# Substitutions in a minibinder against a hemerythrin family protein

The target was a hemerythrin family protein from Alphaproteobacteria.

Target sequence: MPLMNWDNSLDVGVAKMNDEHQQILALMNQVYDAREADQKGPEVLHLVDRLGEVTIAHFRDEEAYMEETGYAGITSHKLIHKDLLDKFTGFATEIRAKGGEVPEKFLTFLKLWLTALIRGIDMKYGPKAATLKQVG

Starting binder sequence: SMDEVEDAFIEAFELIYDISEAAIAREAGSPGAPRKRARVAAQEKRLLDGLNAIFERFLNGEISDREMVRQLRAYIAELRRLQ

Folding the sequences together gives this model.
Amino acid sequence: MPLMNWDNSLDVGVAKMNDEHQQILALMNQVYDAREADQKGPEVLHLVDRLGEVTIAHFRDEEAYMEETGYAGITSHKLIHKDLLDKFTGFATEIRAKGGEVPEKFLTFLKLWLTALIRGIDMKYGPKAATLKQVG
Amino acid sequence: SMDEVEDAFIEAFELIYDISEAAIAREAGSPGAPRKRARVAAQEKRLLDGLNAIFERFLNGEISDREMVRQLRAYIAELRRLQ
Repeated sequence: MPLMNWDNSLDVGVAKMNDEHQQILALMNQVYDAREADQKGPEVLHLVDRLGEVTIAHFRDEEAYMEETGYAGITSHKLIHKDLLDKFTGFATEIRAKGGEVPEKFLTFLKLWLTALIRGIDMKYGPKAATLKQVG
Repeated sequence: SMDEVEDAFIEAFELIYDISEAAIAREAGSPGAPRKRARVAAQEKRLLDGLNAIFERFLNGEISDREMVRQLRAYIAELRRLQ
């Protein structure tokens, strides 16, 4: 189920982004642990809020990196960020309305989108994309 | 399996990105950059909405891992026709 551990396959080649990805992962795992322990209430709401805040800050930092380096895919990447944040907000609103009850589908959402984001498209903005693919 | 779901989901995201990037590249040599950016954004939104429809069915328990993979692969085939 949705538990995600850091490993080197998630290294996008940009130390700041790796650090921020690890912060998101740690909070995601804390929400997972809380749900597995059947925890609810204000402490769980705080974890979800923290995850949202860290994610928003990370997307801003990531987009700044893409702007600073002139990454051609920034327009498309921002739209993906917007789409994921809209979904996160919907879940967070539902969790708050239910007093901090985290549904399993939220954890599935977090795992799938974080995996797809990091392994699928974040790898493209860093120096590893040039090393792994671009020789000509 | 969940591994197969992840792989297919990643591939679909990559294809939507690739389609959007190709559209941006074609528009770069044309006047009217703000309108072209809006058209690319609208196209990407439509492609993301298609992916999200499959994703929502999976999250709501309406389809199994196996059916998720099947629907994602069918969608990937549709995306490849746009390239």

All structures and outcomes were computed rather than measured, so each effect on binding is a prediction.

## F13A

F13A, in the binder's first helix, scored above the starting design. Phe13 had rested against target Ile80 and Ala116, whereas Ala13 met target Trp113. Binder Leu51 also reached Trp113 and Glu14 reached target Lys124, while binder Val5 and Phe58 lost touch with target Leu112 and Thr108, respectively. Removing the bulky ring may have let the helices settle around the tryptophan. This variant became the incumbent, the base for further substitutions.

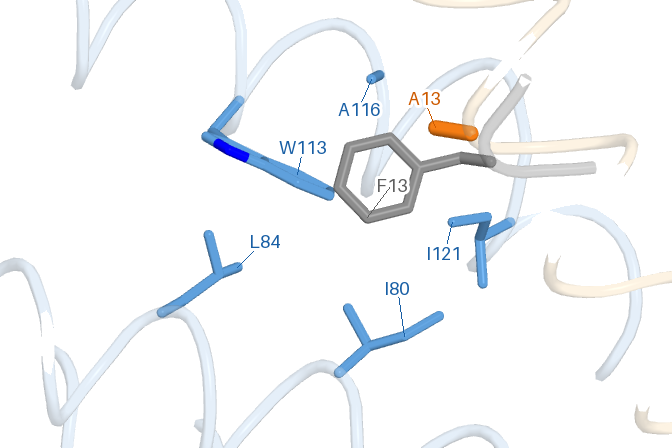
F13A near target Ile80, Trp113 and Ala116, with the old side chain in gray, the new one in orange and target residues in blue. These views use one predicted model apiece and draw its polar contacts as dashes; some don't hold up in repeat predictions, and the text doesn't count them.

## N52W

N52W, in the second helix, scored level with the incumbent and was not kept. Asn52 had hydrogen-bonded to target Asp83 and Trp113 and leaned on Lys87. Tryptophan gave up those bonds, stayed against Lys87 and reached target Phe109, while binder Ala13 parted from Trp113. The added nonpolar contact may have offset the lost polar ones.

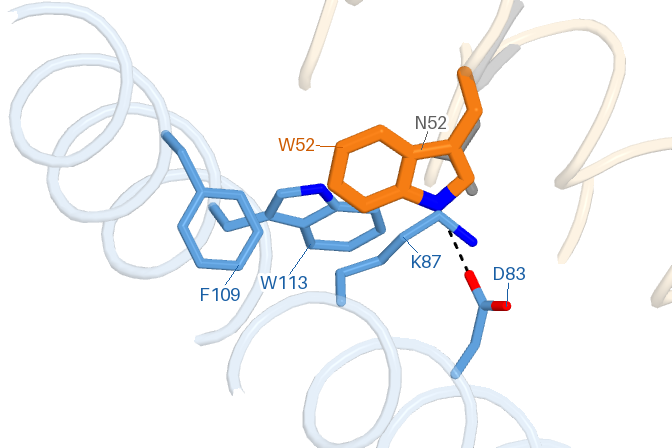
N52W with target Asp83, Lys87, Phe109 and Trp113.

## L59D

The second-helix substitution L59D was predicted to bind far worse than the incumbent and was dropped. Leu59 had lain against target Lys105, Thr108 and Phe109, of which aspartate retained only Lys105. Binder Met2 lost target Leu112, Glu14 lost its close contact with target Lys124, and Phe55 traded target Trp113 for Thr108. A short, charged side chain probably could not replace leucine's nonpolar surface.

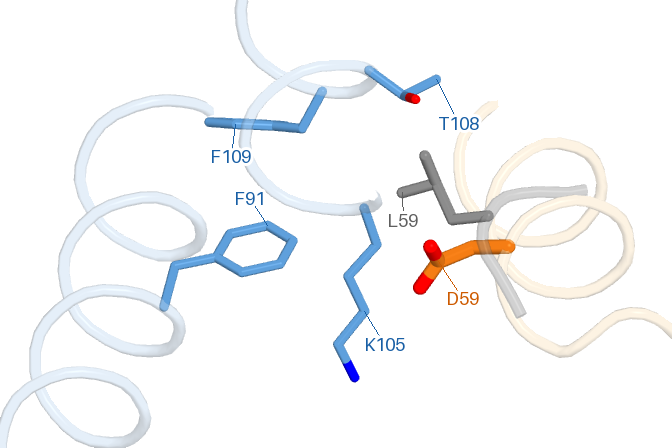
L59D beside target Phe91, Lys105, Thr108 and Phe109.

## L59R

L59R, at the same position, scored far below the incumbent, so leucine stayed. Arginine formed a salt bridge with target Glu94 and touched Phe91 and Lys105, but abandoned Thr108 and Phe109. Binder Phe58 gained a backbone hydrogen bond with Lys105, while Tyr17 lost its bond to target Gly73. With either charge faring poorly, the likely requirement was a hydrophobic side chain, for which a new salt bridge did not compensate.

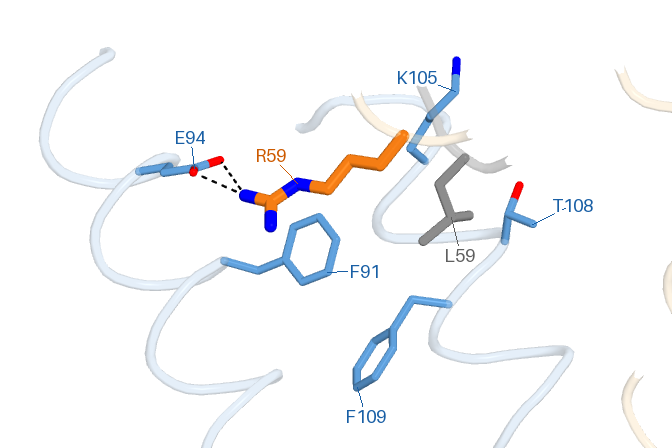
L59R among target Phe91, Glu94, Lys105, Thr108 and Phe109.

## S20H

In the first helix, S20H underperformed the incumbent in silico and was set aside. Ser20 had only grazed target Ser76. Histidine made fuller contact with it, but binder Ala13 lost target Trp113 and binder Ile24 lost target Thr75. The larger side chain may have disturbed the seating of the helix on either side.

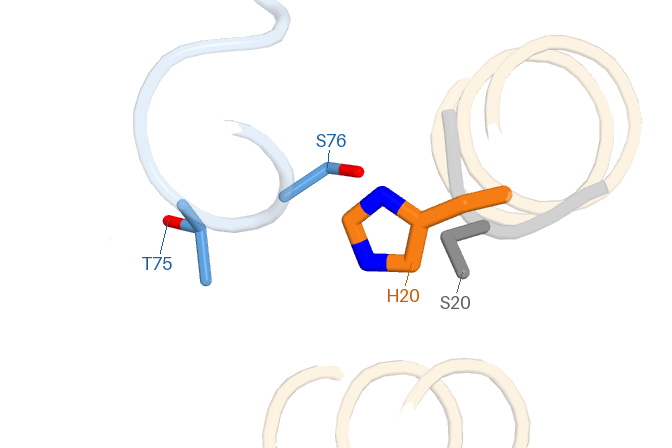
S20H next to target Thr75 and Ser76.

## D18G

D18G was computed to be unfavorable relative to the incumbent and was not adopted. Asp18, in the first helix, had formed a salt bridge with target Lys124, and glycine made no lasting contact in its place. Loss of the charge pair was the simplest explanation, although glycine also tends to destabilize helices.

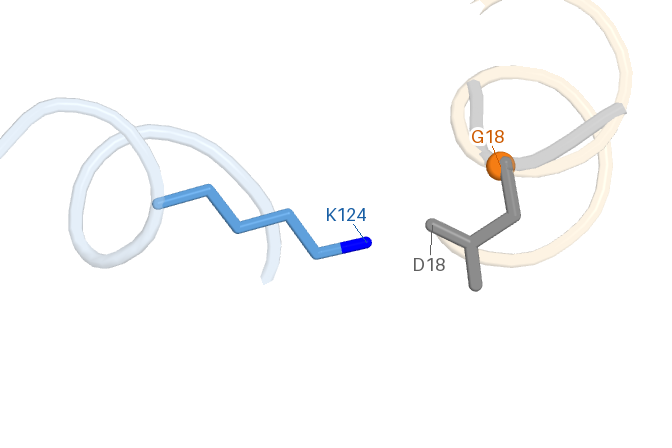
D18G and target Lys124.

## I10T

The first-helix variant I10T outperformed the incumbent in silico and replaced it. Ile10 had contacted target Thr115 and Ala116, and threonine kept only Ala116. Elsewhere, binder Val5 regained target Leu112, and binder Phe58 came against target Thr108 and Leu112. Threonine is branched like isoleucine but smaller, which may have allowed the surrounding nonpolar residues to fit more closely.

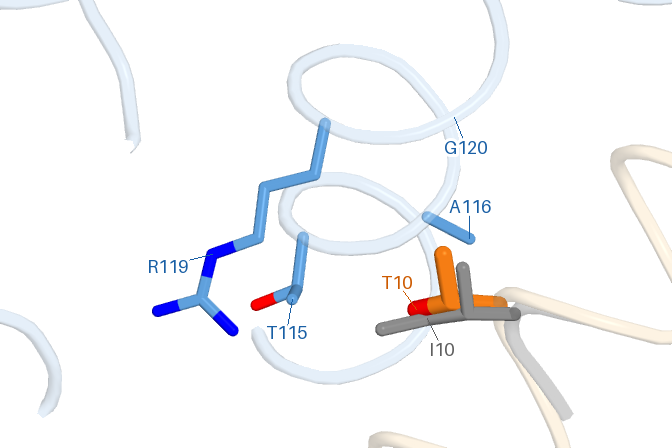
I10T with target Thr115, Ala116, Arg119 and Gly120.

## L59F

L59F scored about the same as the incumbent, now F13A+I10T, and was not retained. Phenylalanine preserved leucine's contacts with target Lys105 and Thr108 and exchanged Phe109 for Glu104. Among other shifts, binder Phe55 lost target Trp113 and binder Ala41 gained target Leu79. Set beside the aspartate and arginine results, this suggested that hydrophobic character mattered more than exact shape at position 59.

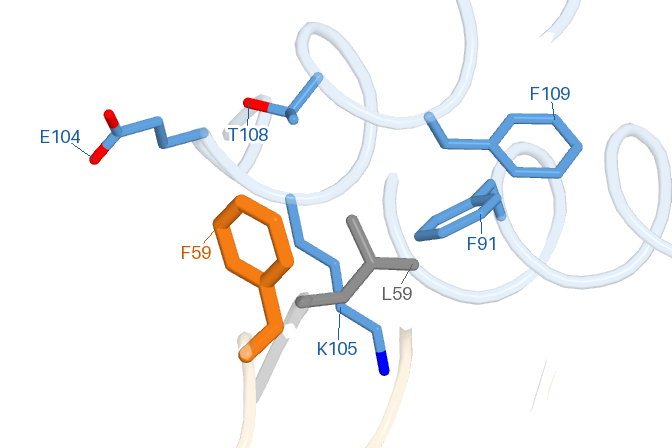
L59F among target Glu104, Lys105, Thr108 and Phe109.

## E6D

Predicted binding was essentially unchanged by E6D in the first helix, and the incumbent stood. Like glutamate, aspartate formed a salt bridge with target Lys111 and touched Leu112, although it no longer lay along the lysine. The preserved charge pair apparently made the shorter side chain an adequate replacement.

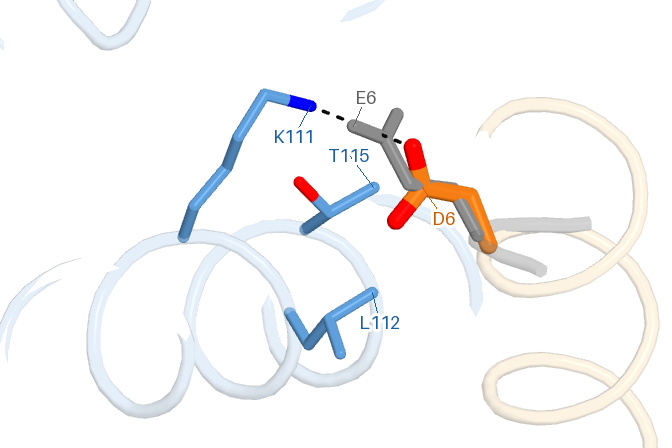
E6D near target Lys111, Leu112 and Thr115.

## F55P

F55P, in the second helix, was computed to be neutral and was not carried forward. Phe55 had contacted target Phe109, Leu112 and Trp113, whereas proline reached only Leu112. Binder Met2 and Val5 lost Leu112, while binder Ala41 and Leu48 gained target Leu79 and Asp83, respectively. Since proline also tends to strain a helix, the tie suggested that the aromatic ring brought little net benefit.

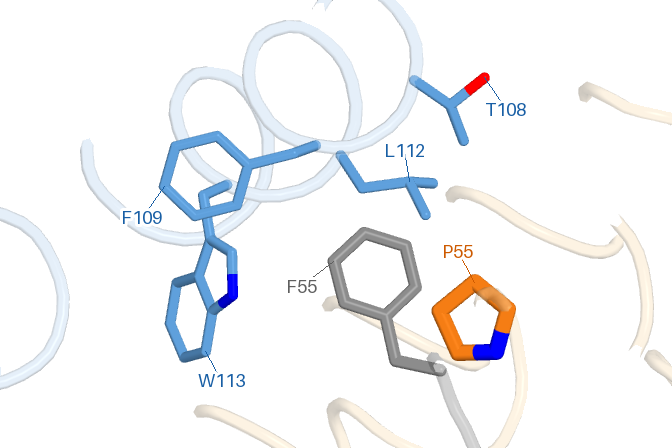
F55P facing target Thr108, Phe109, Leu112 and Trp113.

## S20L

With S20L, the design scored far below the incumbent, and serine was retained. Leucine, like serine, only brushed target Ser76, but binder Glu44 lost its hydrogen bond to that residue. Both histidine and leucine had now fared poorly, suggesting that this first-helix site had little room for bulk. The contacts alone did not explain the size of the drop.

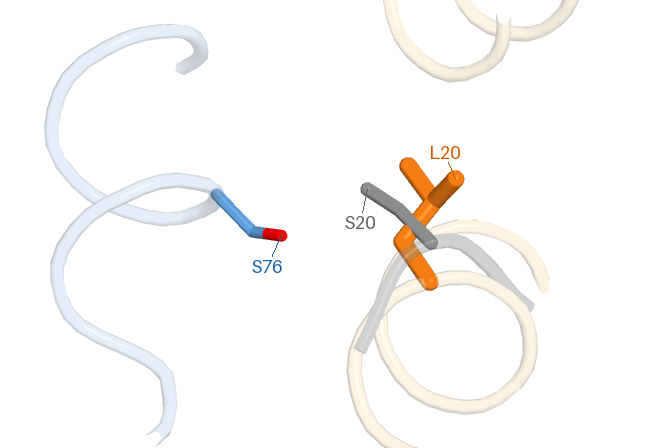
S20L beside target Ser76.

## N52D

N52D performed on a par with the incumbent in silico and was not kept. Asn52's hydrogen bond to target Asp83 gave way to a close approach of negative charges, and binder Glu44 lost its bond to target Ser76. In return, aspartate formed a salt bridge with target Lys87. Attraction and repulsion plausibly cancelled on this mixed-charge surface.

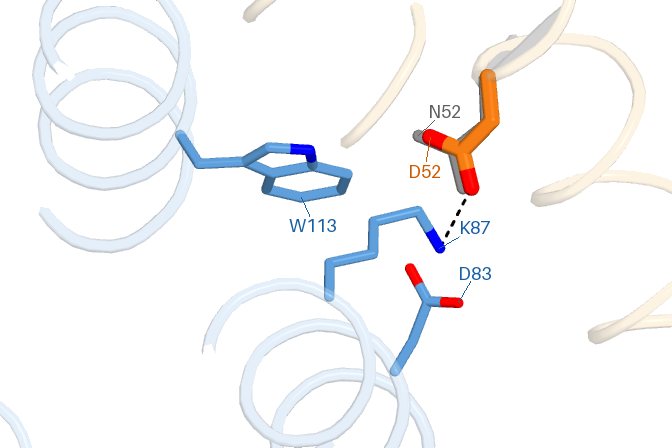
N52D with target Asp83, Lys87 and Trp113.

## A41L

A41L, in the second helix, was predicted to bind better than the incumbent and was carried forward. Ala41 had scarcely reached target Leu79, whereas leucine rested against both Thr75 and Leu79. Binder Lys45 also gained a salt bridge with target Asp83, although binder Asp49 drew near that same negative charge. The longer nonpolar side chain probably filled space that alanine had left open.

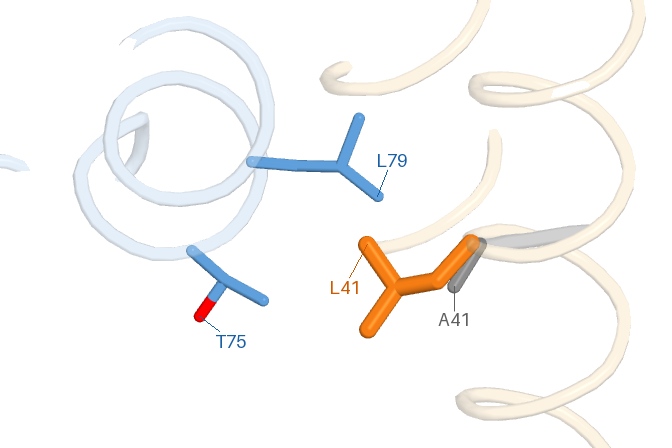
A41L next to target Thr75 and Leu79.

## K45T

K45T scored even with the incumbent, now F13A+I10T+A41L, which stayed in place. Lys45, in the second helix, had paired with target Asp83 while sitting near the positive charge of target Lys87. Threonine had neither interaction and only skimmed target Leu79. Removing an attraction together with a repulsion may have left the balance intact.

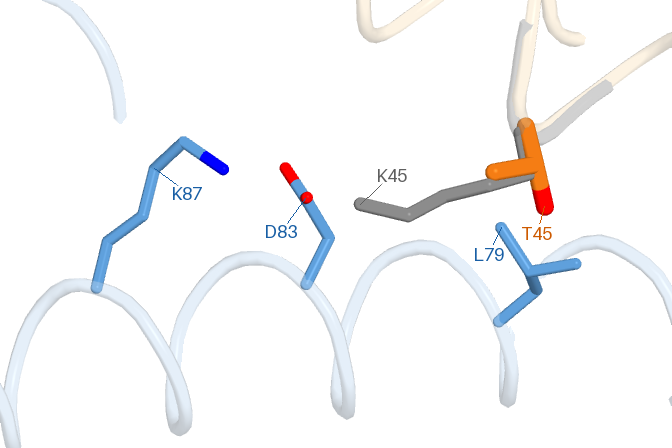
K45T near target Leu79, Asp83 and Lys87.

## E21Q

The first-helix substitution E21Q made no clear difference to predicted binding and was not adopted. Glu21 had shared a backbone hydrogen bond with target Ser76. Glutamine instead bonded to target Tyr71 and touched Gly73, and binder Tyr17 gained a hydrogen bond to target His77. The region around this target loop seemed to accept either polar arrangement.

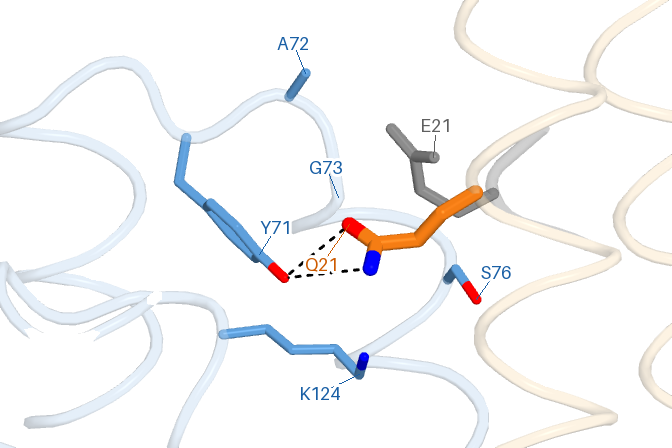
E21Q with target Tyr71, Gly73 and Ser76.

## M2D

M2D, at the beginning of the first helix, matched the incumbent in silico, and methionine stayed. Met2 had touched target Leu112, while aspartate made no persistent contact. The methionine contact had come and gone in other variants and was probably peripheral, with binder Val5 and Phe9 also covering that leucine.

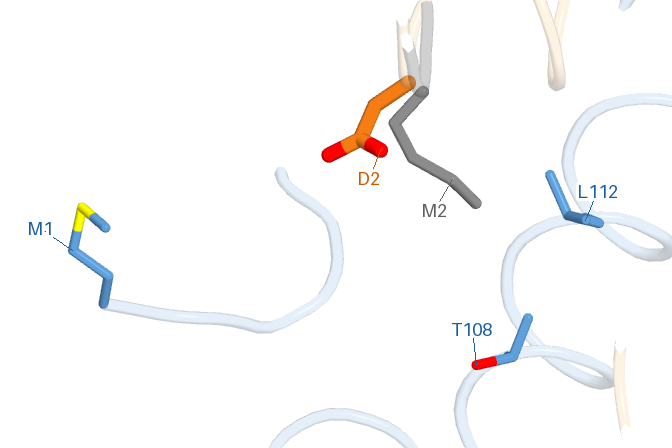
M2D with target Met1, Thr108 and Leu112.

## F55L

F55L scored above the incumbent and took its place. Phe55 had pressed against target Thr108, Phe109, Leu112 and Trp113. Leucine made only glancing contact with Phe109, Leu112 and Trp113, while binder Asn52 settled against Trp113. The ring may have crowded this patch. That reading also fitted the neutral proline variant, in which relief from crowding could have been offset by helix strain.

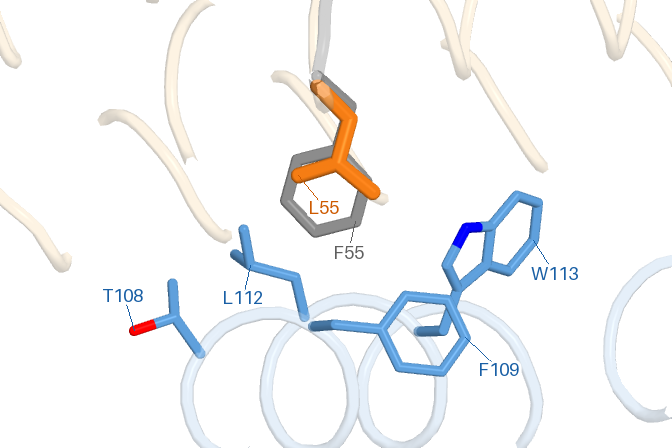
F55L facing target Thr108, Phe109, Leu112 and Trp113.

## D3R

D3R, early in the first helix, was computed to be neutral against the incumbent and was not retained. Neither aspartate nor arginine engaged the target consistently, which probably explained why reversing the charge had so little effect.

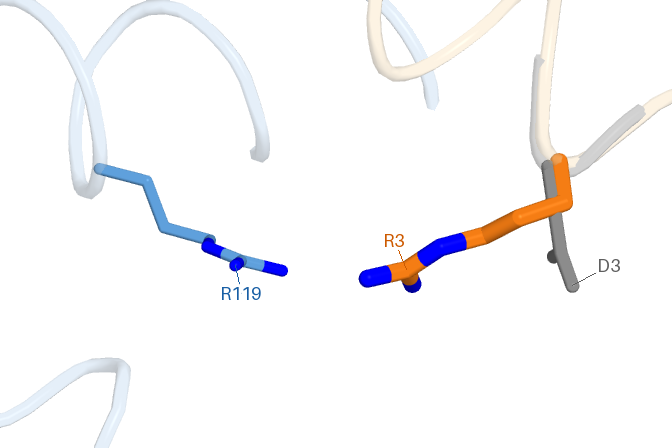
D3R and target Arg119.

## F13A+I10T+A41L+F55L

The best design overall carried F13A+I10T+A41L+F55L. It scored far above the starting design, and its interface was predicted with confidence.

Final binder sequence: SMDEVEDAFTEAAELIYDISEAAIAREAGSPGAPRKRARVLAQEKRLLDGLNAILERFLNGEISDREMVRQLRAYIAELRRLQ

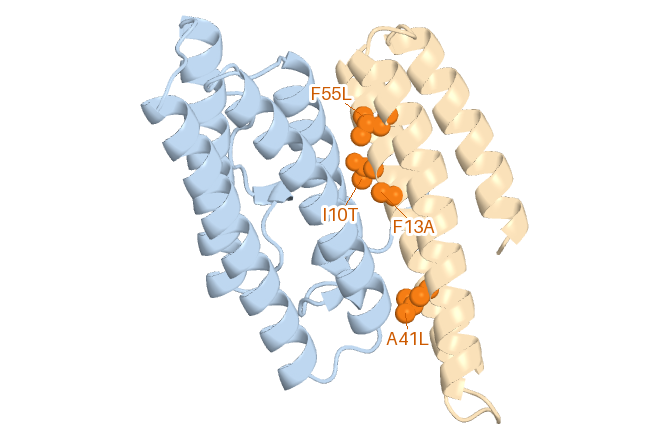
The final complex, with the target in pale blue, the binder in pale orange and side chains that differ from the start as orange spheres.

## What the predictions favored

The predictions favored a largely nonpolar face against target Phe109, Leu112, Trp113 and Ala116, with limited bulk at its center. In the binder, alanine at 13, threonine at 10 and leucine at 55 each outscored a larger residue. Added size helped at binder position 41, where leucine reached target Thr75 and Leu79. Position 59 called for a hydrophobic side chain, either leucine or phenylalanine.

Binder Phe9, Leu48, Leu51 and Phe58 extended the modeled nonpolar face, and Tyr17 lay among target Tyr71, His77, Ile80 and Ile121. None of these binder residues was substituted, so their importance was inferred from contacts alone.

Among polar binder positions, the predictions favored keeping Asp18 opposite target Lys124 and the small Ser20 beside target Ser76. Either acidic residue served at position 6, opposite target Lys111. Binder positions 2, 3, 21, 45 and 52 tolerated the substitutions tried. The changes to avoid, by these predictions, were a charge at 59, a bulky side chain at 20 and glycine in place of the salt-bridging aspartate at 18.